# Tuning a nanobody against UPF0102 protein AMK73_00335

The target is the bacterial UPF0102 protein AMK73_00335.

Target sequence: MGRRGEREAADHLKRLGYTILERNYRIRQGEIDLVAFRDGVLAFVEVRAQTEPAMVDALYTITRRKQRRIIKAAQTYVALNAVERGEVELRFDVVAVLFNDRGQRRDIRHIEGAFQETPKGFT

Starting nanobody (both chains are numbered sequentially): DVQLVESGGGVVQPGGSLRLSCVASGYTSGIFIIGWYRQAPGKEREKVAHIFSFGYKKYADSAKGRFTISRDESKNTVYLQMNSLRPEDTAAYYCRASLRGRSEAYWGQGTLVTVSS

The two are predicted to dock like this:
Amino acid sequence: MGRRGEREAADHLKRLGYTILERNYRIRQGEIDLVAFRDGVLAFVEVRAQTEPAMVDALYTITRRKQRRIIKAAQTYVALNAVERGEVELRFDVVAVLFNDRGQRRDIRHIEGAFQETPKGFT
Amino acid sequence: DVQLVESGGGVVQPGGSLRLSCVASGYTSGIFIIGWYRQAPGKEREKVAHIFSFGYKKYADSAKGRFTISRDESKNTVYLQMNSLRPEDTAAYYCRASLRGRSEAYWGQGTLVTVSS
Repeated sequence: MGRRGEREAADHLKRLGYTILERNYRIRQGEIDLVAFRDGVLAFVEVRAQTEPAMVDALYTITRRKQRRIIKAAQTYVALNAVERGEVELRFDVVAVLFNDRGQRRDIRHIEGAFQETPKGFT
Repeated sequence: DVQLVESGGGVVQPGGSLRLSCVASGYTSGIFIIGWYRQAPGKEREKVAHIFSFGYKKYADSAKGRFTISRDESKNTVYLQMNSLRPEDTAAYYCRASLRGRSEAYWGQGTLVTVSS
């Protein structure tokens, strides 16, 4: 389910014109499901997948702890690839994938800018 | 170690054209971003144009419409085609590259461009 949800999300992003730069990027302090790029935006994507019946709104809510882990991994990614200020815009997205009880994909939604990087951070 | 060697600088009249080349060698991980900076006497170094490994190009406002960046991966070379040159384009032009998974950037020695009548 999770691996398939990530494949569905990646395919969806490709159809929207994104280039997938990384899949399952991990560091000790965090992880990012997909790193994608389109039109000057470096998107750090959390993939959420559920089977029906599910409240769709719950697919978009990312806990503060999860946000901090994604942000930490994104900061590391930028530093390790020597991305300078102003070269790209950074954005944190959610792609929500809903499956029916037979495992067929029923819906996929992309929420751009689902949360923001905070300069001071929350621990 | 990584080496970036610029060439193609010279003296040209206003309205003229030059093509700069930067040949990259000595790297073990792939190039992520490569491009051009310039520094005029008494001024801070500024970005001119760069290209990402996946083909996205970005230009400074001063370069848009006059300069074109391109890359020949088979020759590990990036080019800056400069058209409609103006005296204010006079500067040392530097190639800069960053590599995937590396936090430092690499610089060439520079090639001088002089635009004067």

All structures and binding effects here are computed predictions, not laboratory measurements.

## Y56Q

Problem: True or false: Y56Q, in the binder's CDR2, is predicted to favor binding.

Solution: False; it is predicted to disfavor binding. Y56 rests against the target's F37 and G40, a surface that probably suits an aromatic ring better than a flexible amide. The variant cannot be docked reliably.

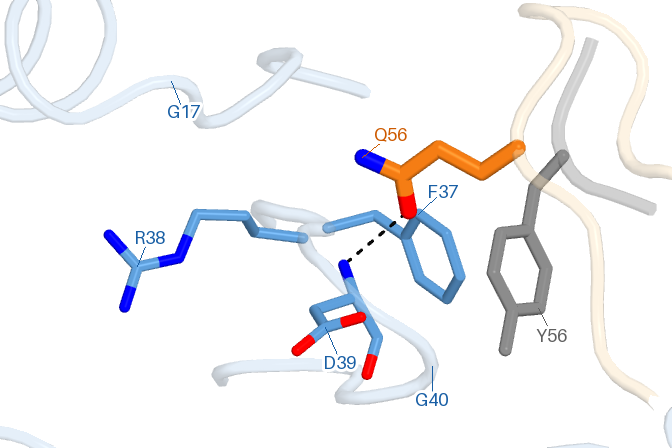
Y56Q near the target's F37 and G40, with the old side chain gray, the new orange and target residues blue. Here and below, any dashes link polar atoms that lie close in one sampled model; only those that persist from model to model count as bonds in the text.

## R100Q+G101N

Problem: R100Q+G101N, in CDR3: keep or toss?

Solution: Toss; predicted binding worsens. R100 forms a salt bridge with the target's E22, and G101's backbone hydrogen-bonds to target L80 and N81. Glutamine lacks the charge, but the variant's placement is uncertain and either mutation could be responsible.

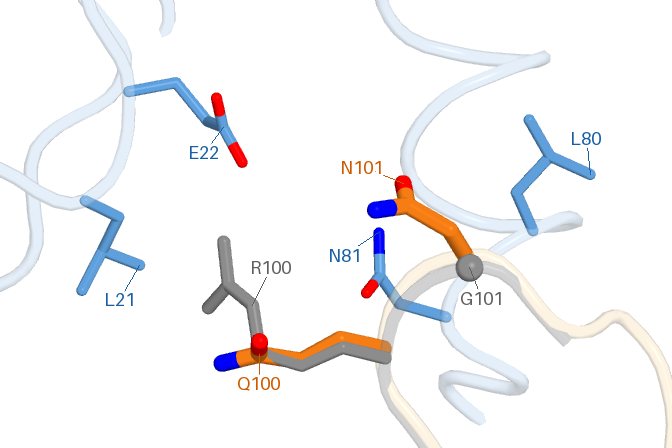
R100Q+G101N beside the target's E22, L80 and N81.

## I33V

Problem: Does I33V, in CDR1, reduce predicted affinity?

Solution: Yes, it reduces it. I33 only grazes the target's E87, and valine yields no dependable model of the complex. So faint a contact does not explain the loss.

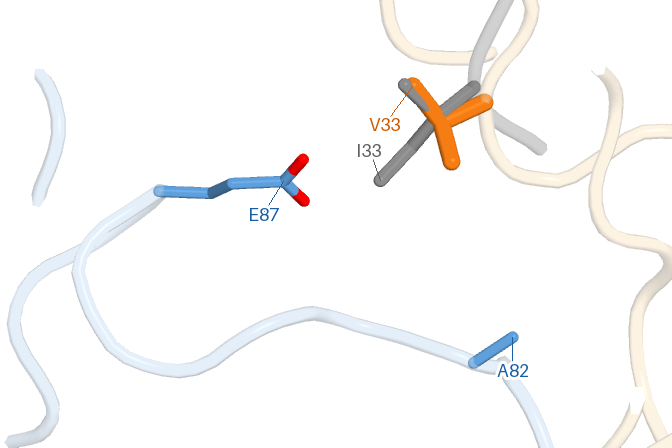
I33V near the target's A82 and E87.

## S103G

Problem: Claim: the CDR3 variant S103G and the starting design are expected to bind about equally. True or false?

Solution: False; the variant is predicted to bind better and becomes the best design so far. Serine brushes the target's A79, L80 and A82, whereas glycine makes a backbone-to-backbone hydrogen bond with L80. Shedding the side chain may help the loop settle against this target helix.

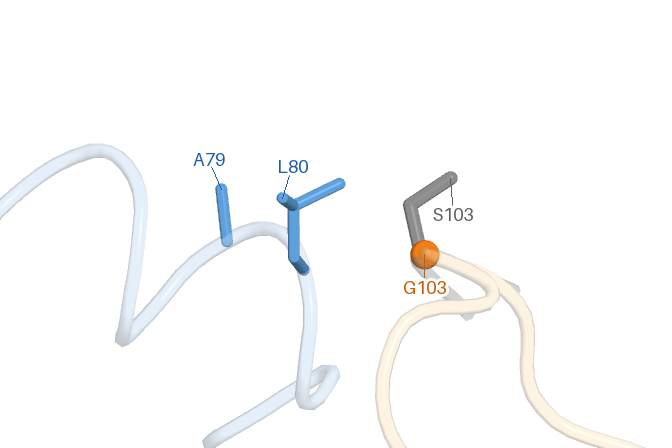
S103G beside the target's A79 and L80.

## G101L

Problem: True or false: relative to the best design so far, G101L in CDR3 is expected to favor binding.

Solution: True, and it is carried forward. Leucine retains the backbone hydrogen bond to the target's N81 and reaches target Y25 and Y77. Covering these rings plausibly outweighs the polar links lost, including those from binder Y37 and R96 to target E84.

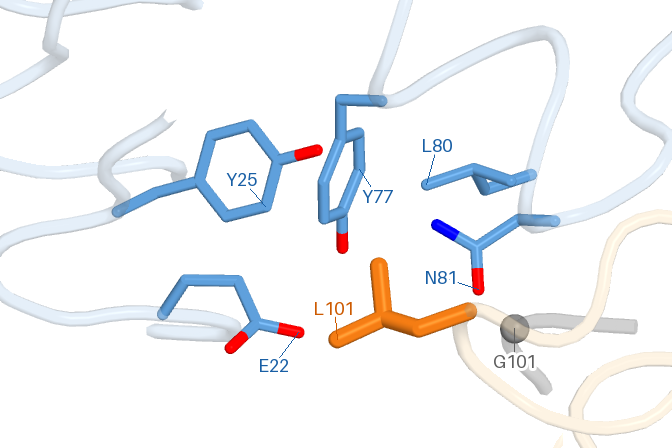
G101L with the target's Y25, Y77, L80 and N81.

## F54I

Problem: F54I, in CDR2: keep or toss?

Solution: Toss; predicted binding worsens sharply. F54 spans L21 and F37 on the target's strands, while isoleucine reaches only F37, suggesting that the ring's breadth matters. Despite new contacts elsewhere, the binder also loses K47's salt bridge to target E84 and L101's contact with target Y25.

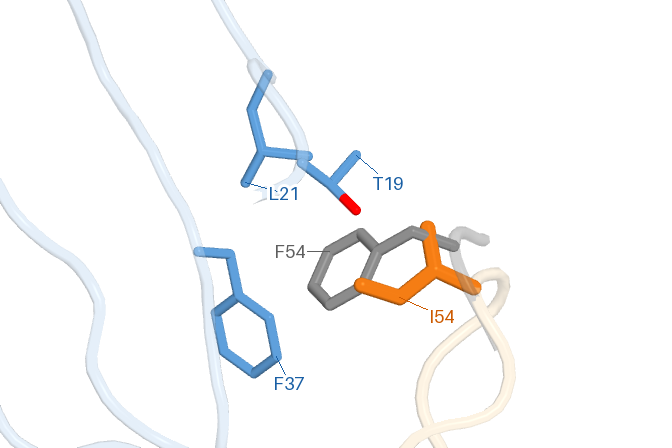
F54I near the target's L21 and F37.

## G30S+I34M+K57I

Problem: Does G30S+I34M+K57I, spanning CDR1 and CDR2, reduce predicted affinity?

Solution: No, it raises it, and all three are adopted. None of these positions touches the target consistently, before or after. Elsewhere, binder Y37 regains its hydrogen bond to target E84, while binder K47 and F52 settle against target E84 and E87, respectively. The benefit is presumably indirect and cannot be assigned to one mutation.

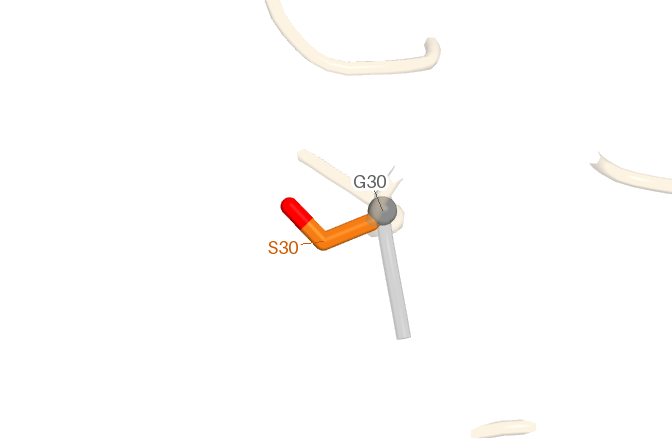
G30S, with no target residue close enough to draw.

## S29A

Problem: Claim: the CDR1 variant S29A and the best design so far are expected to bind about equally. True or false?

Solution: True, about equally. Neither side chain makes lasting contact with the target, so the hydroxyl seems dispensable. S29 stays.

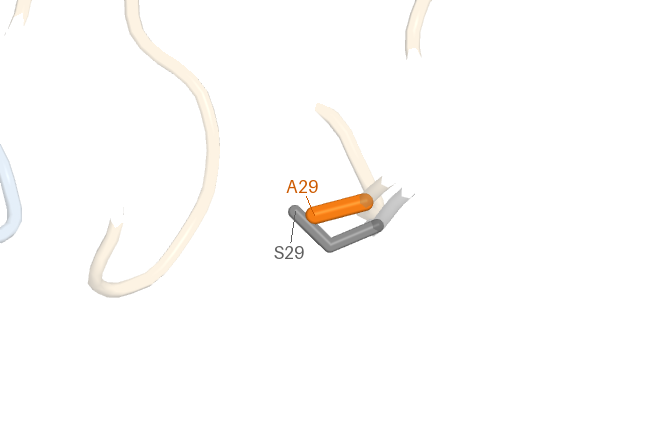
S29A, with no target residue close enough to draw.

## A105S

Problem: True or false: A105S, in CDR3, is predicted to favor binding.

Solution: False; predicted binding is essentially unaffected. Both residues merely skim the target's A82, and the added hydroxyl finds no target partner. A105 stays.

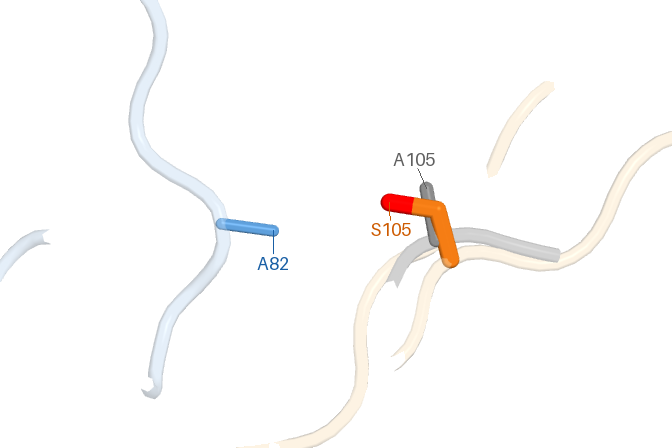
A105S near the target's A82.

## F52M

Problem: F52M, in CDR2: keep or toss?

Solution: Toss; predicted binding becomes much weaker. F52 lies against the target's E87 and V88. Methionine keeps V88 but trades E87 for target F37, and binder Y37 and K47 release target E84. A rigid ring may hold the binder in register with this target loop.

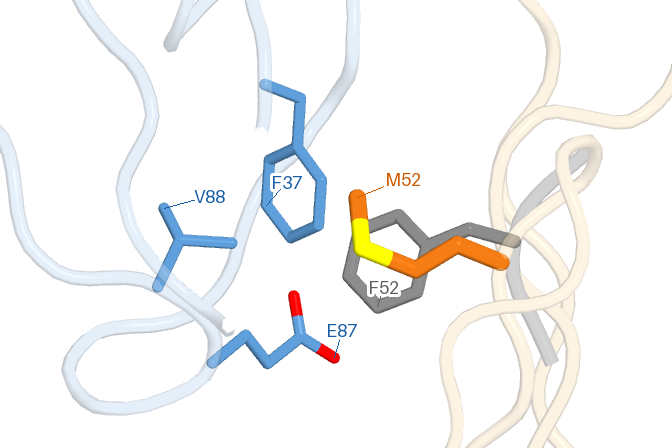
F52M with the target's F37, E87 and V88.

## G103N

Problem: Does G103N, in CDR3, reduce predicted affinity?

Solution: Yes, it reduces it. Asparagine preserves glycine's backbone hydrogen bond to the target's L80 and also leans on that residue. The contacts alone do not explain the decline; the loop may need glycine's flexibility.

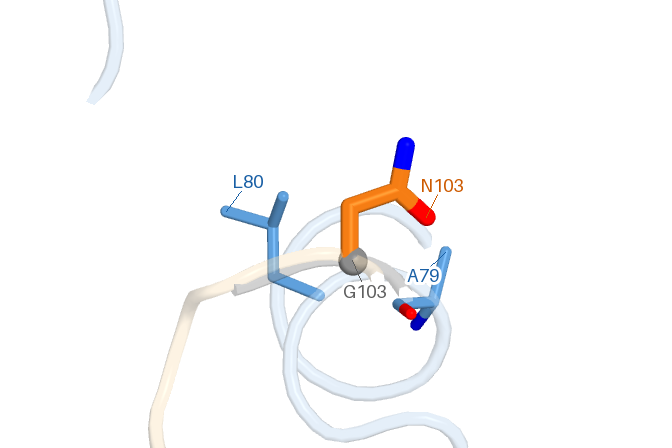
G103N beside the target's A79 and L80.

## I33L+R100S

Problem: Claim: I33L+R100S, in CDR1 and CDR3, is expected to bind about as well as the best design so far. True or false?

Solution: False; the variant is predicted to bind worse. I33 by now nestles against the target's V83, whereas leucine only brushes target A82 and E87. Serine gives up the salt bridge to target E22 for glancing contact with L80 and N81. Either loss could matter.

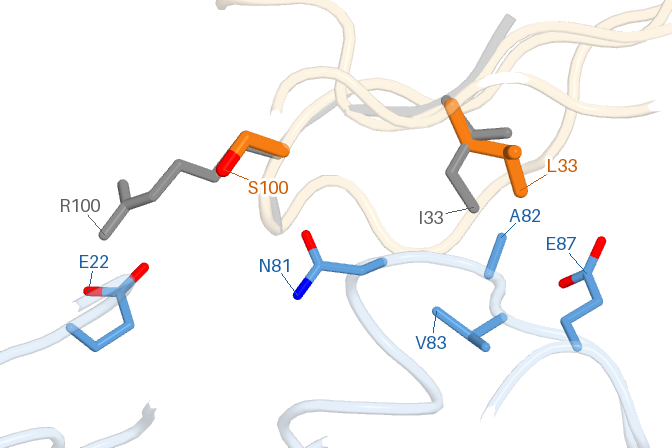
I33L+R100S with the target's E22, N81, V83 and E87.

## G103V

Problem: True or false: G103V, in CDR3, is expected to favor binding.

Solution: False; it is predicted to disfavor binding strongly. Valine presses against the target's L80, but binder positions 101 and 103 both lose their backbone hydrogen bonds to it. Serine and asparagine also trail glycine here, and valine's branching probably restricts the backbone further.

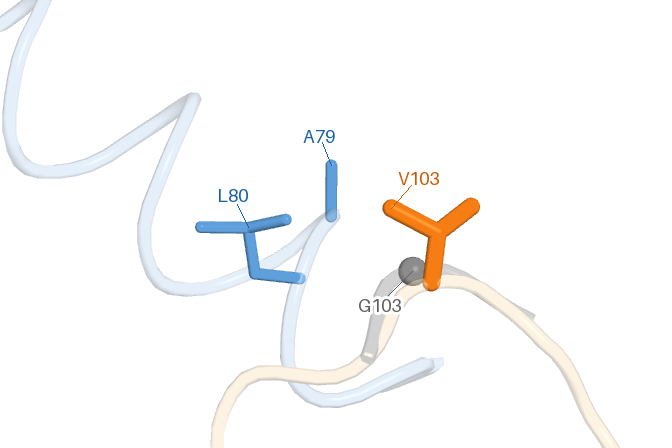
G103V beside the target's A79 and L80.

## I33L+F52L+Y56H

Problem: I33L+F52L+Y56H, across CDR1 and CDR2: keep or toss?

Solution: Toss; predicted binding falls steeply. L33 loses the target's V83, L52 leaves target E87 and scarcely reaches V88, and H56 keeps target F37 but drops G40 and V88. Binder K47's salt bridge to target E84 also breaks. Thinner packing is a likely cause, though no single mutation can be blamed.

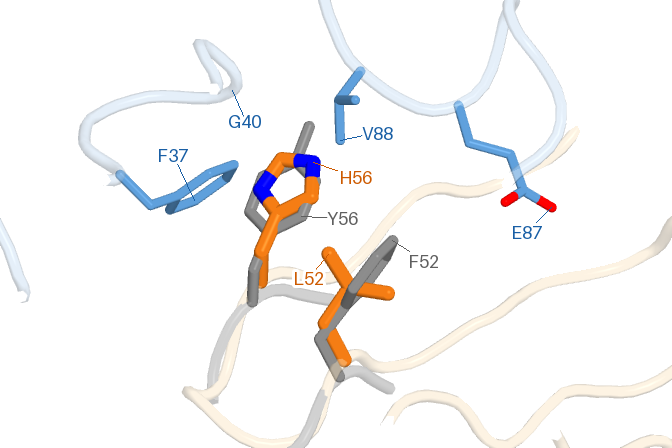
F52L and Y56H with the target's F37, G40, E87 and V88.

## I33L+I57A+R100S

Problem: Does I33L+I57A+R100S, with a mutation in each CDR, reduce predicted affinity?

Solution: Yes, greatly. The replaced I33 and R100 engage the target's V83 and E22, and the variant has no trustworthy placement. It fares worse than I33L+R100S alone, hinting that I57 supports CDR2 despite making no stable target contact.

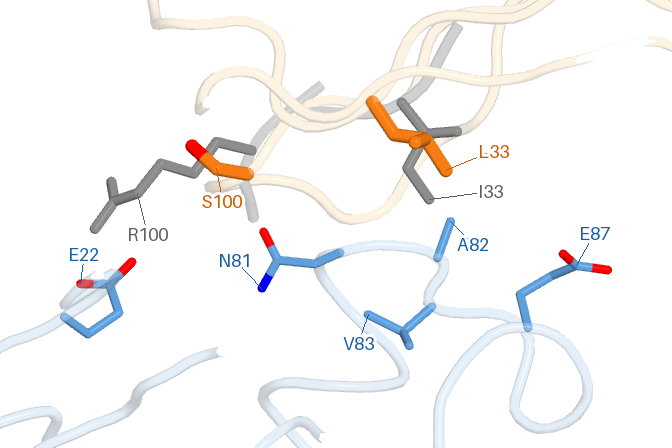
I33L and R100S near the target's E22, V83 and E87.

## R100M

Problem: Claim: the CDR3 variant R100M and the best design so far are expected to bind about equally. True or false?

Solution: False; the variant is predicted to bind far worse. Methionine is long but uncharged, so it cannot form arginine's salt bridge with the target's E22, and the modelled complex becomes unreliable. This lone mutation suggests the charge matters, consistent with the glutamine and serine variants.

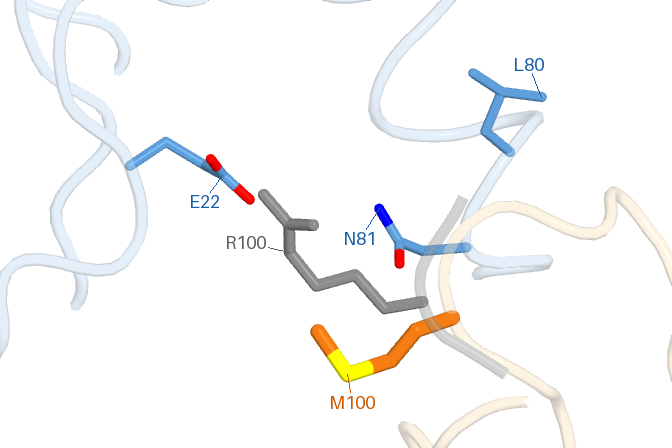
R100M near the target's E22, L80 and N81.

## M34I+L101G+G103S

Problem: True or false: M34I+L101G+G103S, which restores starting residues in CDR1 and CDR3, is predicted to favor binding.

Solution: False; it is predicted to disfavor binding heavily. G101 keeps its bond to the target's N81 but abandons Y25 and Y77, and both 101 and 103 lose their backbone bonds to target L80. Position 34 still has no persistent target contact. The result fits the earlier CDR3 gains without separating the three effects.

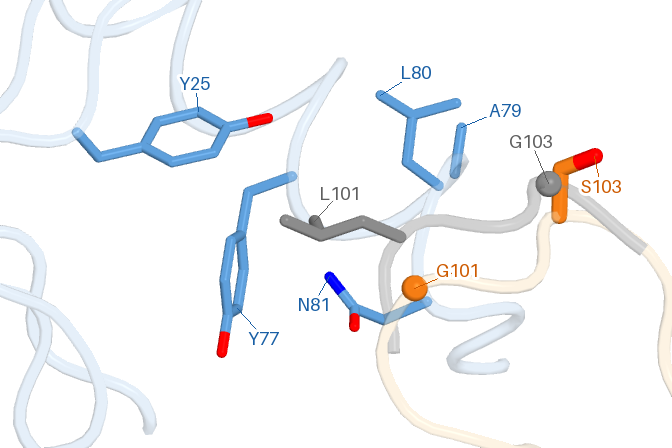
L101G and G103S with the target's Y25, Y77, L80 and N81.

## R102N+A105V

Problem: R102N+A105V, in CDR3: keep or toss?

Solution: Keep; predicted binding improves. N102 retains arginine's backbone hydrogen bond to the target's L80, and V105, like alanine, only grazes target A82. Elsewhere, binder H50 and Y56 gain contacts with target E87, and binder F52 with target V83, while binder K58 and L101 each lose a hydrogen bond. The gain may reflect this resettling, with neither mutation individually credited.

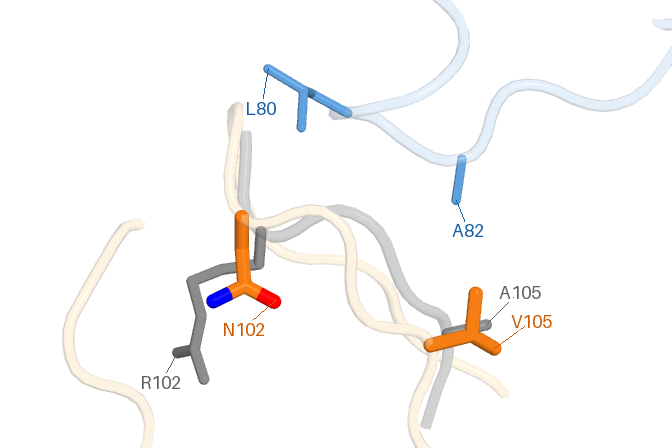
R102N+A105V beside the target's L80 and A82.

## What this target wants

The best design overall carries G30S+I34M+K57I+G101L+R102N+S103G+A105V. It is predicted to bind far better than the start, with a confidently modelled interface.

Final sequence: DVQLVESGGGVVQPGGSLRLSCVASGYTSSIFIMGWYRQAPGKEREKVAHIFSFGYIKYADSAKGRFTISRDESKNTVYLQMNSLRPEDTAAYYCRASLRLNGEVYWGQGTLVTVSS

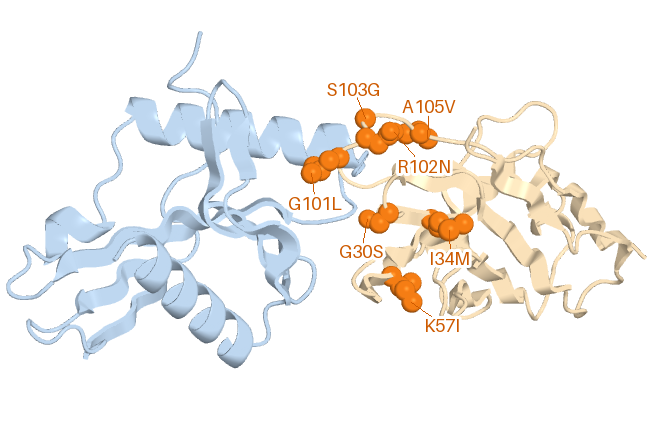
The final complex, with the target pale blue, the binder pale orange and mutated side chains as orange spheres.

The predictions favor aromatic rings in the binder's CDR2: F52 against the target's V83 and E87, F54 across L21 and F37, and Y56 over F37, G40 and V88. In CDR1, they favor isoleucine at 33, beside target V83.

In CDR3, they favor a positive R100 for target E22, a hydrophobic L101 for target Y25 and Y77, and glycine at 103, whose backbone joins that of 102 in bonding to target L80. The target's acidic E84 and E87 meet the binder's Y37, K47, H50 and R96, polar partners whose importance is inferred from contacts alone.

The predictions disfavor shrinking or removing the CDR2 rings, neutralizing position 100 and placing a side chain at 103. Positions 29 and 105 appear more tolerant.